# Recognizing a charged helical surface with a nanobody

A protein surface that mixes charged and nonpolar groups poses a double problem. A binder must cover the nonpolar side chains closely enough to displace water, yet offer a partner to each charge it buries along the way. The site considered here, on a bacterial glycosyl transferase family 28 C-terminal domain-containing protein, is of this kind: helices rich in glutamate and lysine, together with a short loop, surround two leucines and a phenylalanine.

Target sequence: MIFVCVGSRKFQFNRLIEKIDELVGAGFIKDEVFAQTAATTYIPKYIESKPYLSSDEFRLYQSRADLIITHGGTGAMLGALKLGKQVIAVPRLFKYGEHSDDHQTQVAGVLENQGYLRCVLDVDELLETIERLEKNPIEKKYTNPSQVVSIIEQFIMKGS

Starting design, a nanobody (VHH) of 117 residues: QVQLQESGGGLVEAGGSLRLSCLGSGLISSIKRMGWFRQAPGKEREFVASINRAGDFINYADSVKGRFTISRDNAKNTVYLQMSSLKPEDTAVYYCAGYSGRSLNVWGQGTQVTVSS

Here is the predicted structure of the unmutated complex.
């Protein structure tokens, strides 16, 4: 099962939800997919979705997932990593009207460089990234959360 | 531009075999994944199989898994679908398609496969 989550922001994330729905509809993704869609305006044709989840529902989908595809929100990425999940981060980008800036690329980039997840900036690379993780799962464990939080905080303060 | 041309369709008895070919021409390097799709009369087009350029990521529809094999010969710009243990339910027009990562926007004209009981 793949869990797709986009946070609770008021901005749409059509780019991610449309791409996932397209890949499922074309038969390129065989896994069951559930998406938390927030303010996304695209209406999925093939995947199950809900705009907002309770905390209990969110934890249930995270725990059931074999792969979590998430926006570049720090809490969402770290929450998934703490559960030992395979994670693809797709940062929200200003140029697509998904966020007020591009700062999610910085945090997601740090976590990718440390070897914890894959960061996908262009959703046209998403299918290949899913397939590579299926064949070669990331083995690095999120076992030192205070060190990782410190690295992210230093990066955000320098890049923000 | 990319052009795709299917061949190898025809009439075959149930339990028989066919090999479909998809010849690509033009800017083939822009295609990240090649696939086979089929459309039976009165039904929606459905996924059959796909293969990436390197040939190391292959998917099959559950209905054809174990019976069909997708392969490619990059030197000939050709993708194959080896179909075995054919059933009447496999009767359809088979389409080759190219996926650039952005969309399925390159399609062949299709080749008819008819499986008689």

Residues are numbered sequentially along each chain, not by an antibody convention. All structures and binding effects described here are computed predictions, and none is an experimental finding.

The target's nonpolar patch comprises Leu23, Phe28 and Leu127. Nearby lie its Lys19 and a charged helical stretch running from Asp124 to Lys135. Each mutant is made from the best design so far and compared with it.

## 1. S50H

Ser50, in the binder's framework, rests against target Phe28. S50H is predicted to be a large loss for binding, and Ser50 stays.

The mutant has no reliable placement on the target, so its contacts are unknown. An imidazole ring needs more room than a hydroxyl group, and it may fit poorly among the neighbors it has in this design.

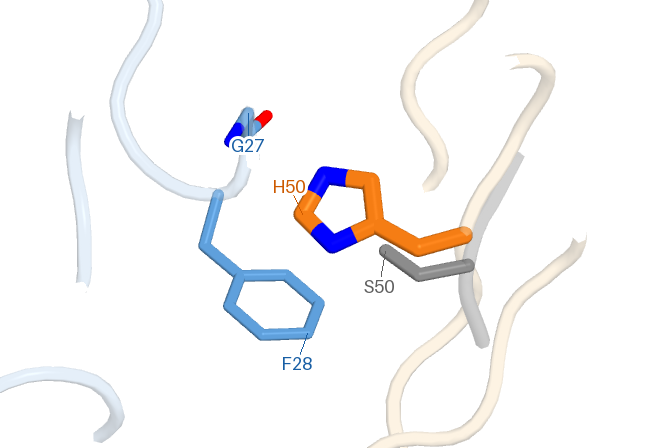
S50H beside target Gly27 and Phe28, with the old side chain in gray, the new one in orange and the target's residues in blue. Each close-up shows one of several predicted models, with close polar atoms joined by dashes; the text goes by what most predictions agree on, which may be fewer bonds.

## 2. D56E/Y99K/L104K

In the binder, Asp56 of CDR2 makes a backbone hydrogen bond with target Lys135. Tyr99 of CDR3 covers all three residues of the nonpolar patch and hydrogen-bonds to target Lys19, while Leu104 touches target Phe28. The modelled interaction between the target and this variant suffers badly, and the edits are dropped.

No dependable complex emerges. A likely cause is the cost of pressing two charged lysines onto nonpolar surface, though the three edits cannot be judged separately.

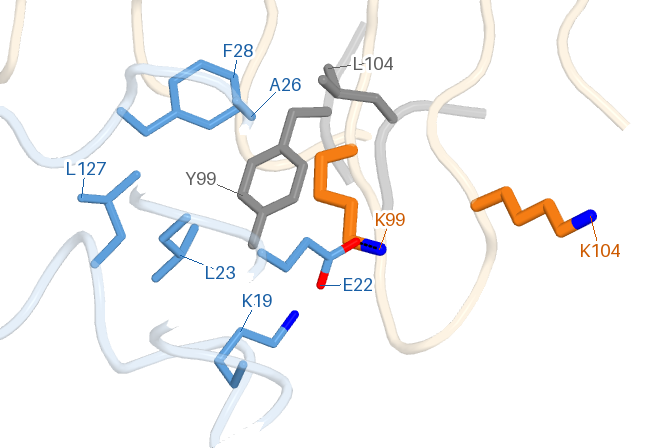
Y99K and L104K, with target Lys19, Leu23, Phe28 and Leu127.

## 3. R33W/Y99E

Binder Arg33, in CDR1, lies across target Phe28 and Leu127 and forms a salt bridge with Glu131. Binder Tyr99 covers the nonpolar patch. Predicted affinity following R33W/Y99E turns out lower, so the starting design stands.

The binding geometry is uncertain. The pair removes a positive partner for an acidic helix and puts a carboxylate where a ring meets hydrocarbon, and either change could be responsible.

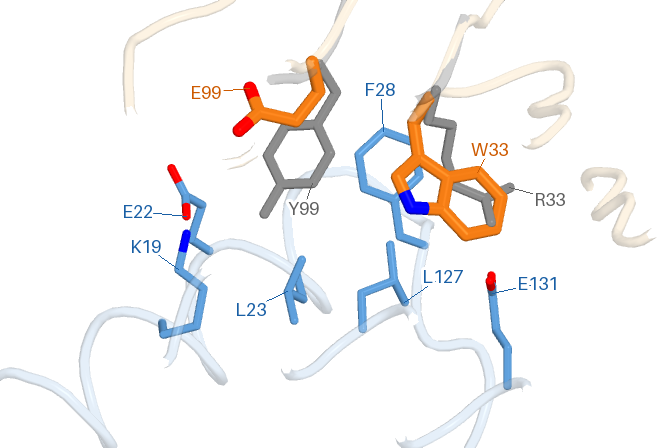
R33W and Y99E laid onto the earlier design's pose, near target Lys19, Phe28, Leu127 and Glu131.

## 4. D56T/Y99R/S103T

These edits replace the binder's Asp56, bonded through the backbone to target Lys135, its Tyr99 on the patch, and its Ser103, which only grazes target Glu22. The combination is a large computed loss for binding and is discarded.

The model cannot place this mutant with confidence. Arginine at binder position 99 would bring a positive charge close to target Lys19, a plausible penalty, although the threonines may also contribute.

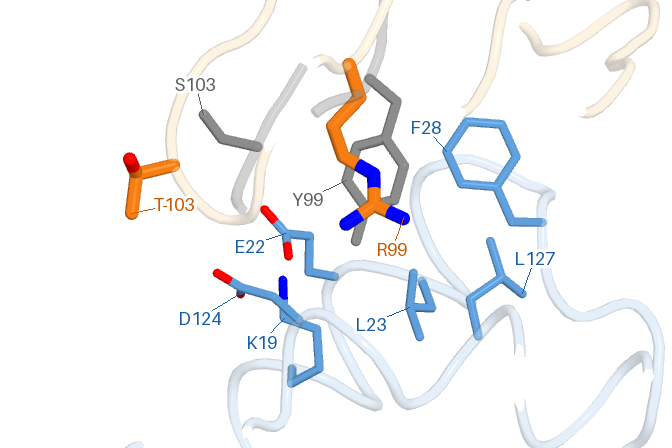
Y99R and S103T superposed on the earlier design's pose, with target Lys19, Glu22, Leu23 and Phe28.

## 5. R33Y

Binder Arg33, which touches target Phe28 and Leu127 and pairs with Glu131, is now changed alone. The interaction with the R33Y variant is predicted to suffer, and arginine is retained.

There is no trustworthy pose to inspect. In this sequence context, a phenol ring apparently does not repay the loss of the salt bridge.

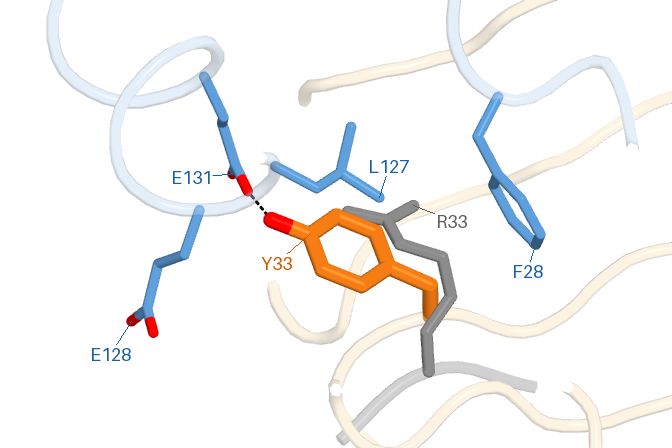
R33Y with target Phe28, Leu127, Glu128 and Glu131.

## 6. F57Y/L104F

Binder Phe57, in CDR2, leans on target Glu131 and Lys135, and binder Leu104 meets target Phe28. Computed affinity following F57Y/L104F turns out much lower, and neither edit is kept.

Both substitutions look conservative, yet the complex is no longer well defined. Each adds bulk at an existing contact, so crowding at either position is possible.

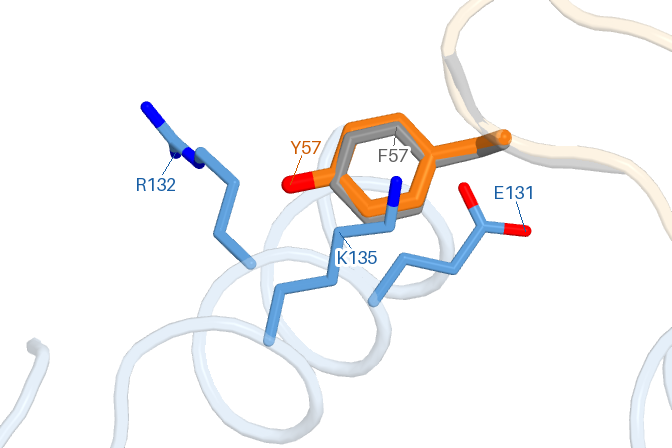
F57Y laid onto the earlier design's pose, beside target Glu131, Arg132 and Lys135.

## 7. F57N/R102K

Binder Phe57 lies against target Glu131 and Lys135. Binder Arg102, in CDR3, touches target Asp124 and makes a backbone hydrogen bond with Lys19. F57N/R102K is a predicted gain for binding, and this mutant becomes the best design so far.

Asn57 hydrogen-bonds to target Glu134, while Lys102 preserves both contacts of the arginine. Binder Asn59 also gains a hydrogen bond to the backbone of target Gly27. The added polar bonds may explain the improvement, but neither edit can be credited alone.

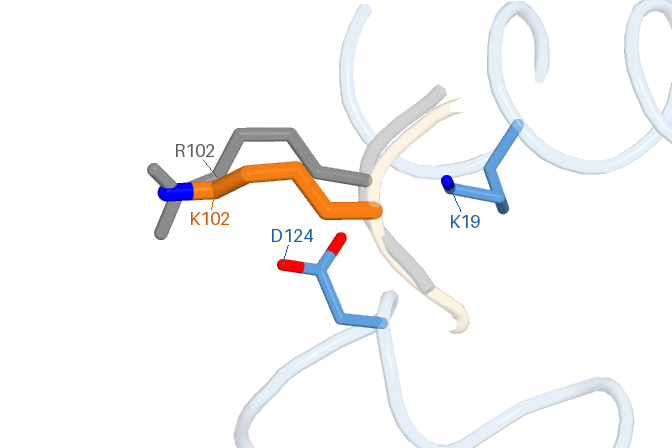
R102K with target Lys19 and Asp124.

## 8. R33Y/N57L/S100T

In the best design so far, Arg33 touches target Phe28 and pairs with Glu131, Asn57 bonds to target Glu134, and Ser100 has no persistent contact. The modelled interaction between the target and the triple variant benefits, and all three edits are carried forward.

Tyr33 lies along target Leu127, Glu128 and Glu131, hydrogen-bonding to the last. Leu57 settles against target Glu128, Glu131 and Arg132, while Thr100 still makes no steady contact. Binder Asp56 shifts its salt bridge from target Lys135 to Arg132 and gains a backbone hydrogen bond with Lys135. Binder Phe47 trades target Ala26 for Phe28, and binder Lys32 loses a salt bridge with target Glu128.

Charged side chains have hydrocarbon stems, and Tyr33 and Leu57 seem to exploit them together. Since R33Y alone is unfavorable in the starting design, its value probably depends on the accompanying edits.

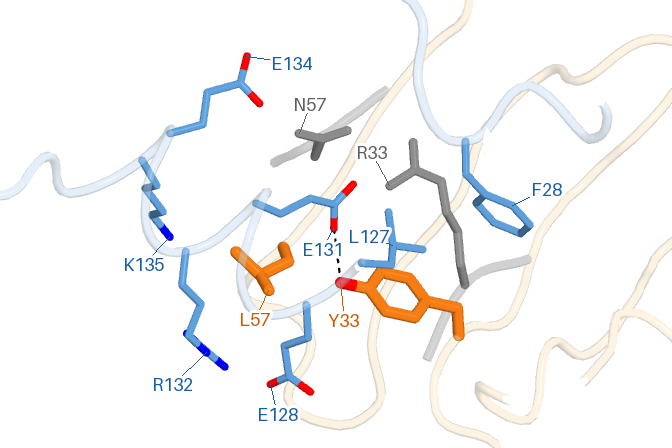
R33Y and N57L with target Leu127, Glu128, Glu131, Arg132 and Glu134.

## 9. L104W

Binder Leu104 sits against target Phe28. Predicted affinity following L104W turns out far lower, so leucine remains.

Trp104 still reaches target Phe28, and binder Tyr33 now touches that ring too. However, the binder's framework loses contacts: Phe37 with target Phe28, and Phe47 with target Gly27 and Phe28. The large indole appears to keep its own contact at the expense of its neighbors.

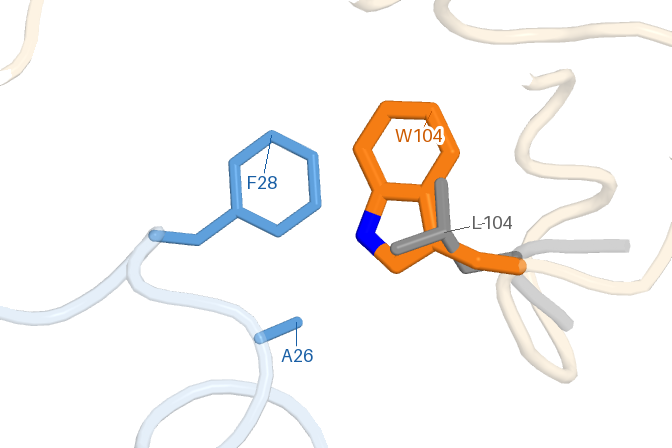
L104W beside target Ala26 and Phe28.

## 10. N59K/Y99F

Binder Asn59 at this stage hydrogen-bonds to target Glu131, and binder Tyr99 bonds to target Lys19 while covering the patch. N59K/Y99F is a large predicted loss for binding and is set aside.

Lys59 forms salt bridges with target Glu131 and Glu134. Phe99 keeps the nonpolar contacts but lacks the hydroxyl that bonds to target Lys19. Elsewhere, binder Lys102 exchanges its salt bridge with target Asp124 for a backbone hydrogen bond, binder Phe47 leaves target Phe28 for Lys30, and binder Leu57 loses target Glu128. Surface salt bridges compete with water, and the new ones may be worth less than what is given up.

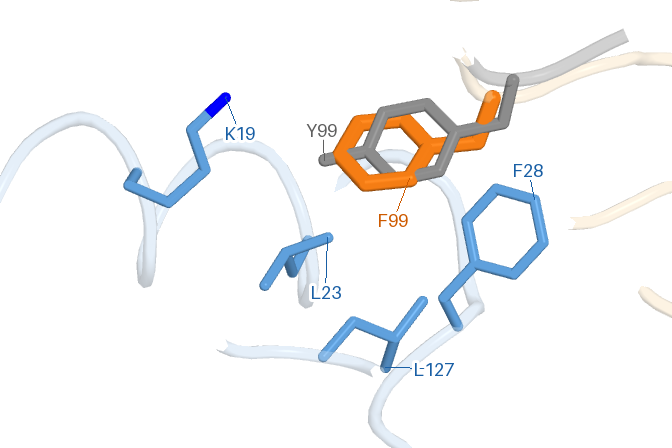
Y99F with target Lys19, Leu23, Phe28 and Leu127.

## 11. Y33W/L57P/G101W

The binder's Tyr33 and Leu57 share the target helix around Glu128 and Glu131, and its Gly101 makes a backbone hydrogen bond with target Lys19. The computed interaction with this variant suffers heavily, and the edits are not kept.

No credible pose is found. Proline restricts the backbone and both tryptophans demand space, so any of the three binding loops could be disturbed.

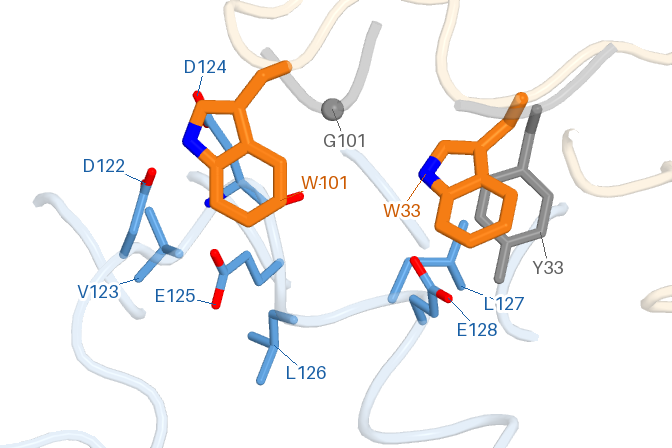
Y33W and G101W laid onto the earlier design's pose, along the target segment from Asp122 to Glu128.

## 12. Y33E/Y99L

Binder Tyr33 contacts target Leu127, Glu128 and Glu131, while binder Tyr99 spans the patch and target Lys19. Expected affinity following Y33E/Y99L turns out much lower, and both tyrosines stay.

The new contacts cannot be assigned. Glu33 would face two target glutamates, and Leu99 has no hydroxyl to offer, so repulsion and a lost hydrogen bond may act together.

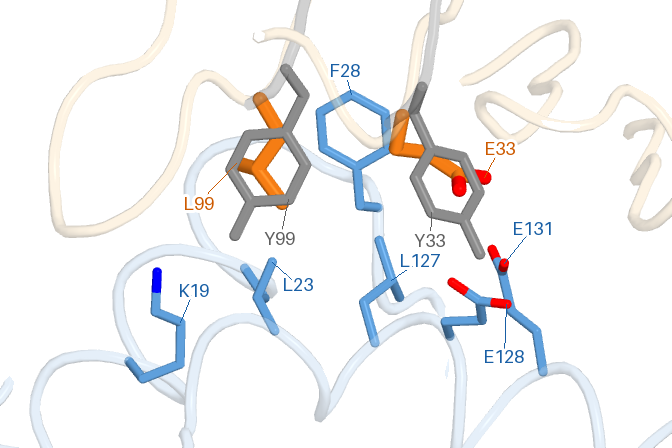
Y33E and Y99L with target Lys19, Phe28, Leu127, Glu128 and Glu131.

## 13. G101W

Binder Gly101 engages target Lys19 through a backbone hydrogen bond. G101W by itself is a large modelled loss for binding, and glycine is retained.

The mutant finds no well-supported position on the target. Glycine permits close approach and unusual backbone angles, and CDR3 may need one or both to reach the lysine.

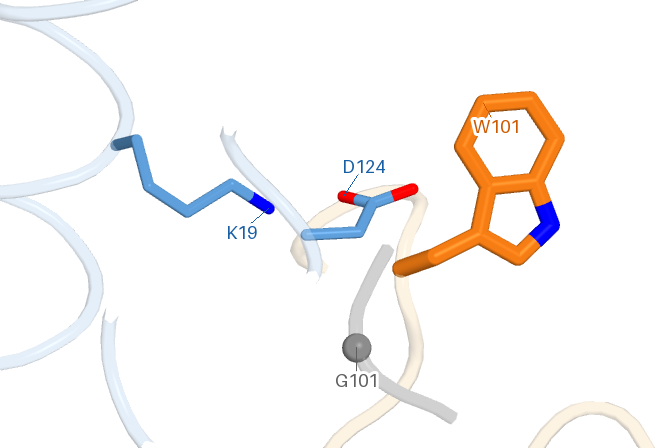
G101W near target Lys19 and Asp124.

## 14. N59Y/L104E

Binder Asn59 bonds to target Glu131, and binder Leu104 adjoins target Phe28. The interaction between the target and the N59Y/L104E variant is predicted to suffer greatly, and the pair is dropped.

Without a reliable structure, the cause is conjectural. A carboxylate is a poor partner for a phenyl ring, and tyrosine may be too long to reproduce the asparagine's hydrogen bond.

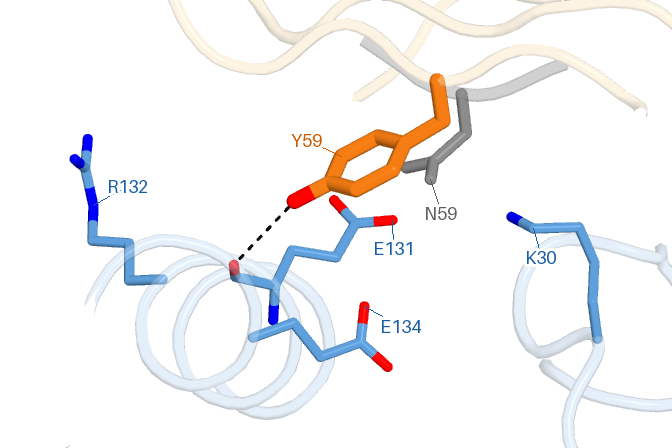
N59Y with target Lys30, Glu131, Arg132 and Glu134.

## 15. Y99L

Binder Tyr99, which touches the target's Leu23, Phe28 and Leu127 and bonds to its Lys19, is changed alone. Computed affinity following Y99L turns out far lower, so tyrosine is kept.

Leu99 still meets target Leu23 and Phe28 but reaches neither Leu127 nor Lys19. Binder Phe47 gains contact with target Lys30, but binder Tyr60 loses its backbone bond to that residue, and binder Lys102 loses its salt bridge with target Asp124. Nonpolar character alone seems insufficient at position 99, where reach and a polar tip probably both matter.

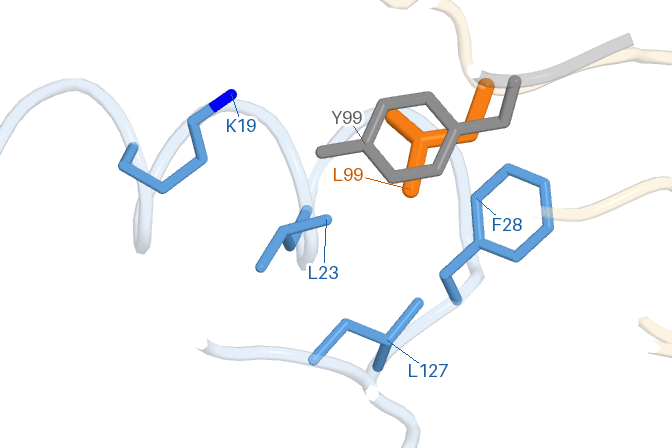
Y99L with target Lys19, Leu23, Phe28 and Leu127.

## 16. D56Q/L57Q/N59Y

These three CDR2 residues face one target helix: Asp56 engages its Arg132 and Lys135, Leu57 lies on its Glu128, Glu131 and Arg132, and Asn59 bonds to its Glu131. The triple edit is a large predicted loss for binding and is discarded.

How this mutant would dock is unclear. It removes a charge, makes a nonpolar contact residue polar and enlarges a hydrogen-bonding one, any of which could loosen the loop's hold.

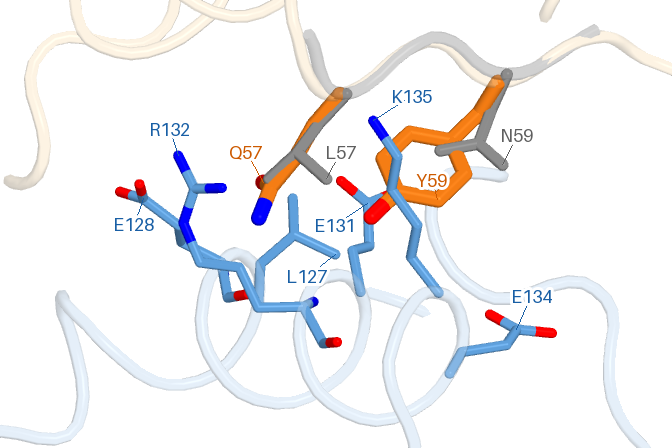
L57Q and N59Y superposed on the earlier design's pose, with target Glu128, Glu131, Arg132 and Lys135.

## 17. S50H

Binder Ser50 still rests against target Phe28. The modelled interaction between the target and the S50H variant benefits, and the edit is kept.

His50 maintains the contact with target Phe28 and adds a hydrogen bond to Glu131, linking the nonpolar patch to the charged helix. The same edit is strongly disfavored in the starting design, where binder Arg33 touches both of those target residues. Replacing that arginine may have made room for histidine, although the other intervening edits could also matter.

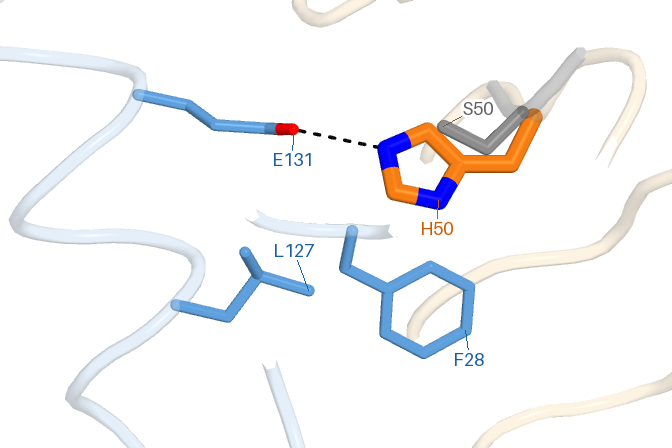
S50H with target Phe28, Leu127 and Glu131.

## The resulting design

Mutant 17 is the best design overall. It differs from the start by R33Y/S50H/F57L/S100T/R102K and is predicted to bind far better.

Final sequence: QVQLQESGGGLVEAGGSLRLSCLGSGLISSIKYMGWFRQAPGKEREFVAHINRAGDLINYADSVKGRFTISRDNAKNTVYLQMSSLKPEDTAVYYCAGYTGKSLNVWGQGTQVTVSS

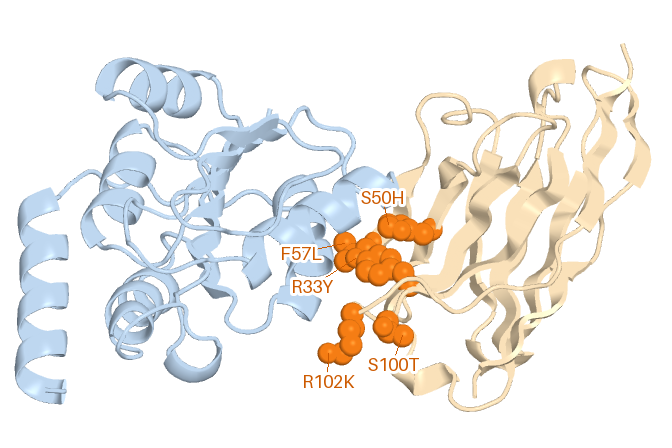
The whole final complex, with the target in pale blue, the binder in pale orange and the side chains that differ from the start as orange spheres.

## What this target wants from a binder

The predictions favor a close-fitting enclosure of target Phe28, built from the binder's Phe37, Phe47, His50, Tyr99 and Leu104. Position 99 is best served by tyrosine, whose ring covers the patch while its hydroxyl reaches target Lys19. Position 104 favors a nonpolar side chain of moderate size. Binder Gly101 and Lys102 hold target Lys19 through backbone bonds, and the lysine also meets target Asp124.

Along the charged helix, the predictions favor covering the side-chain stems while giving the tips polar partners. The binder's Tyr33 and Leu57 supply the cover, its Tyr33, His50 and Asn59 all hydrogen-bond to target Glu131, and its Asp56 pairs with target Arg132. These residues are best treated as a set, since neither Tyr33 nor His50 is favored alone in the starting design.

The clearest things to avoid are tryptophan at binder position 101 or 104 and leucine at 99. Charges at 99 or 104, glutamate or tryptophan at 33, and larger residues at 59 also appear disfavored, though that evidence comes only from combined edits.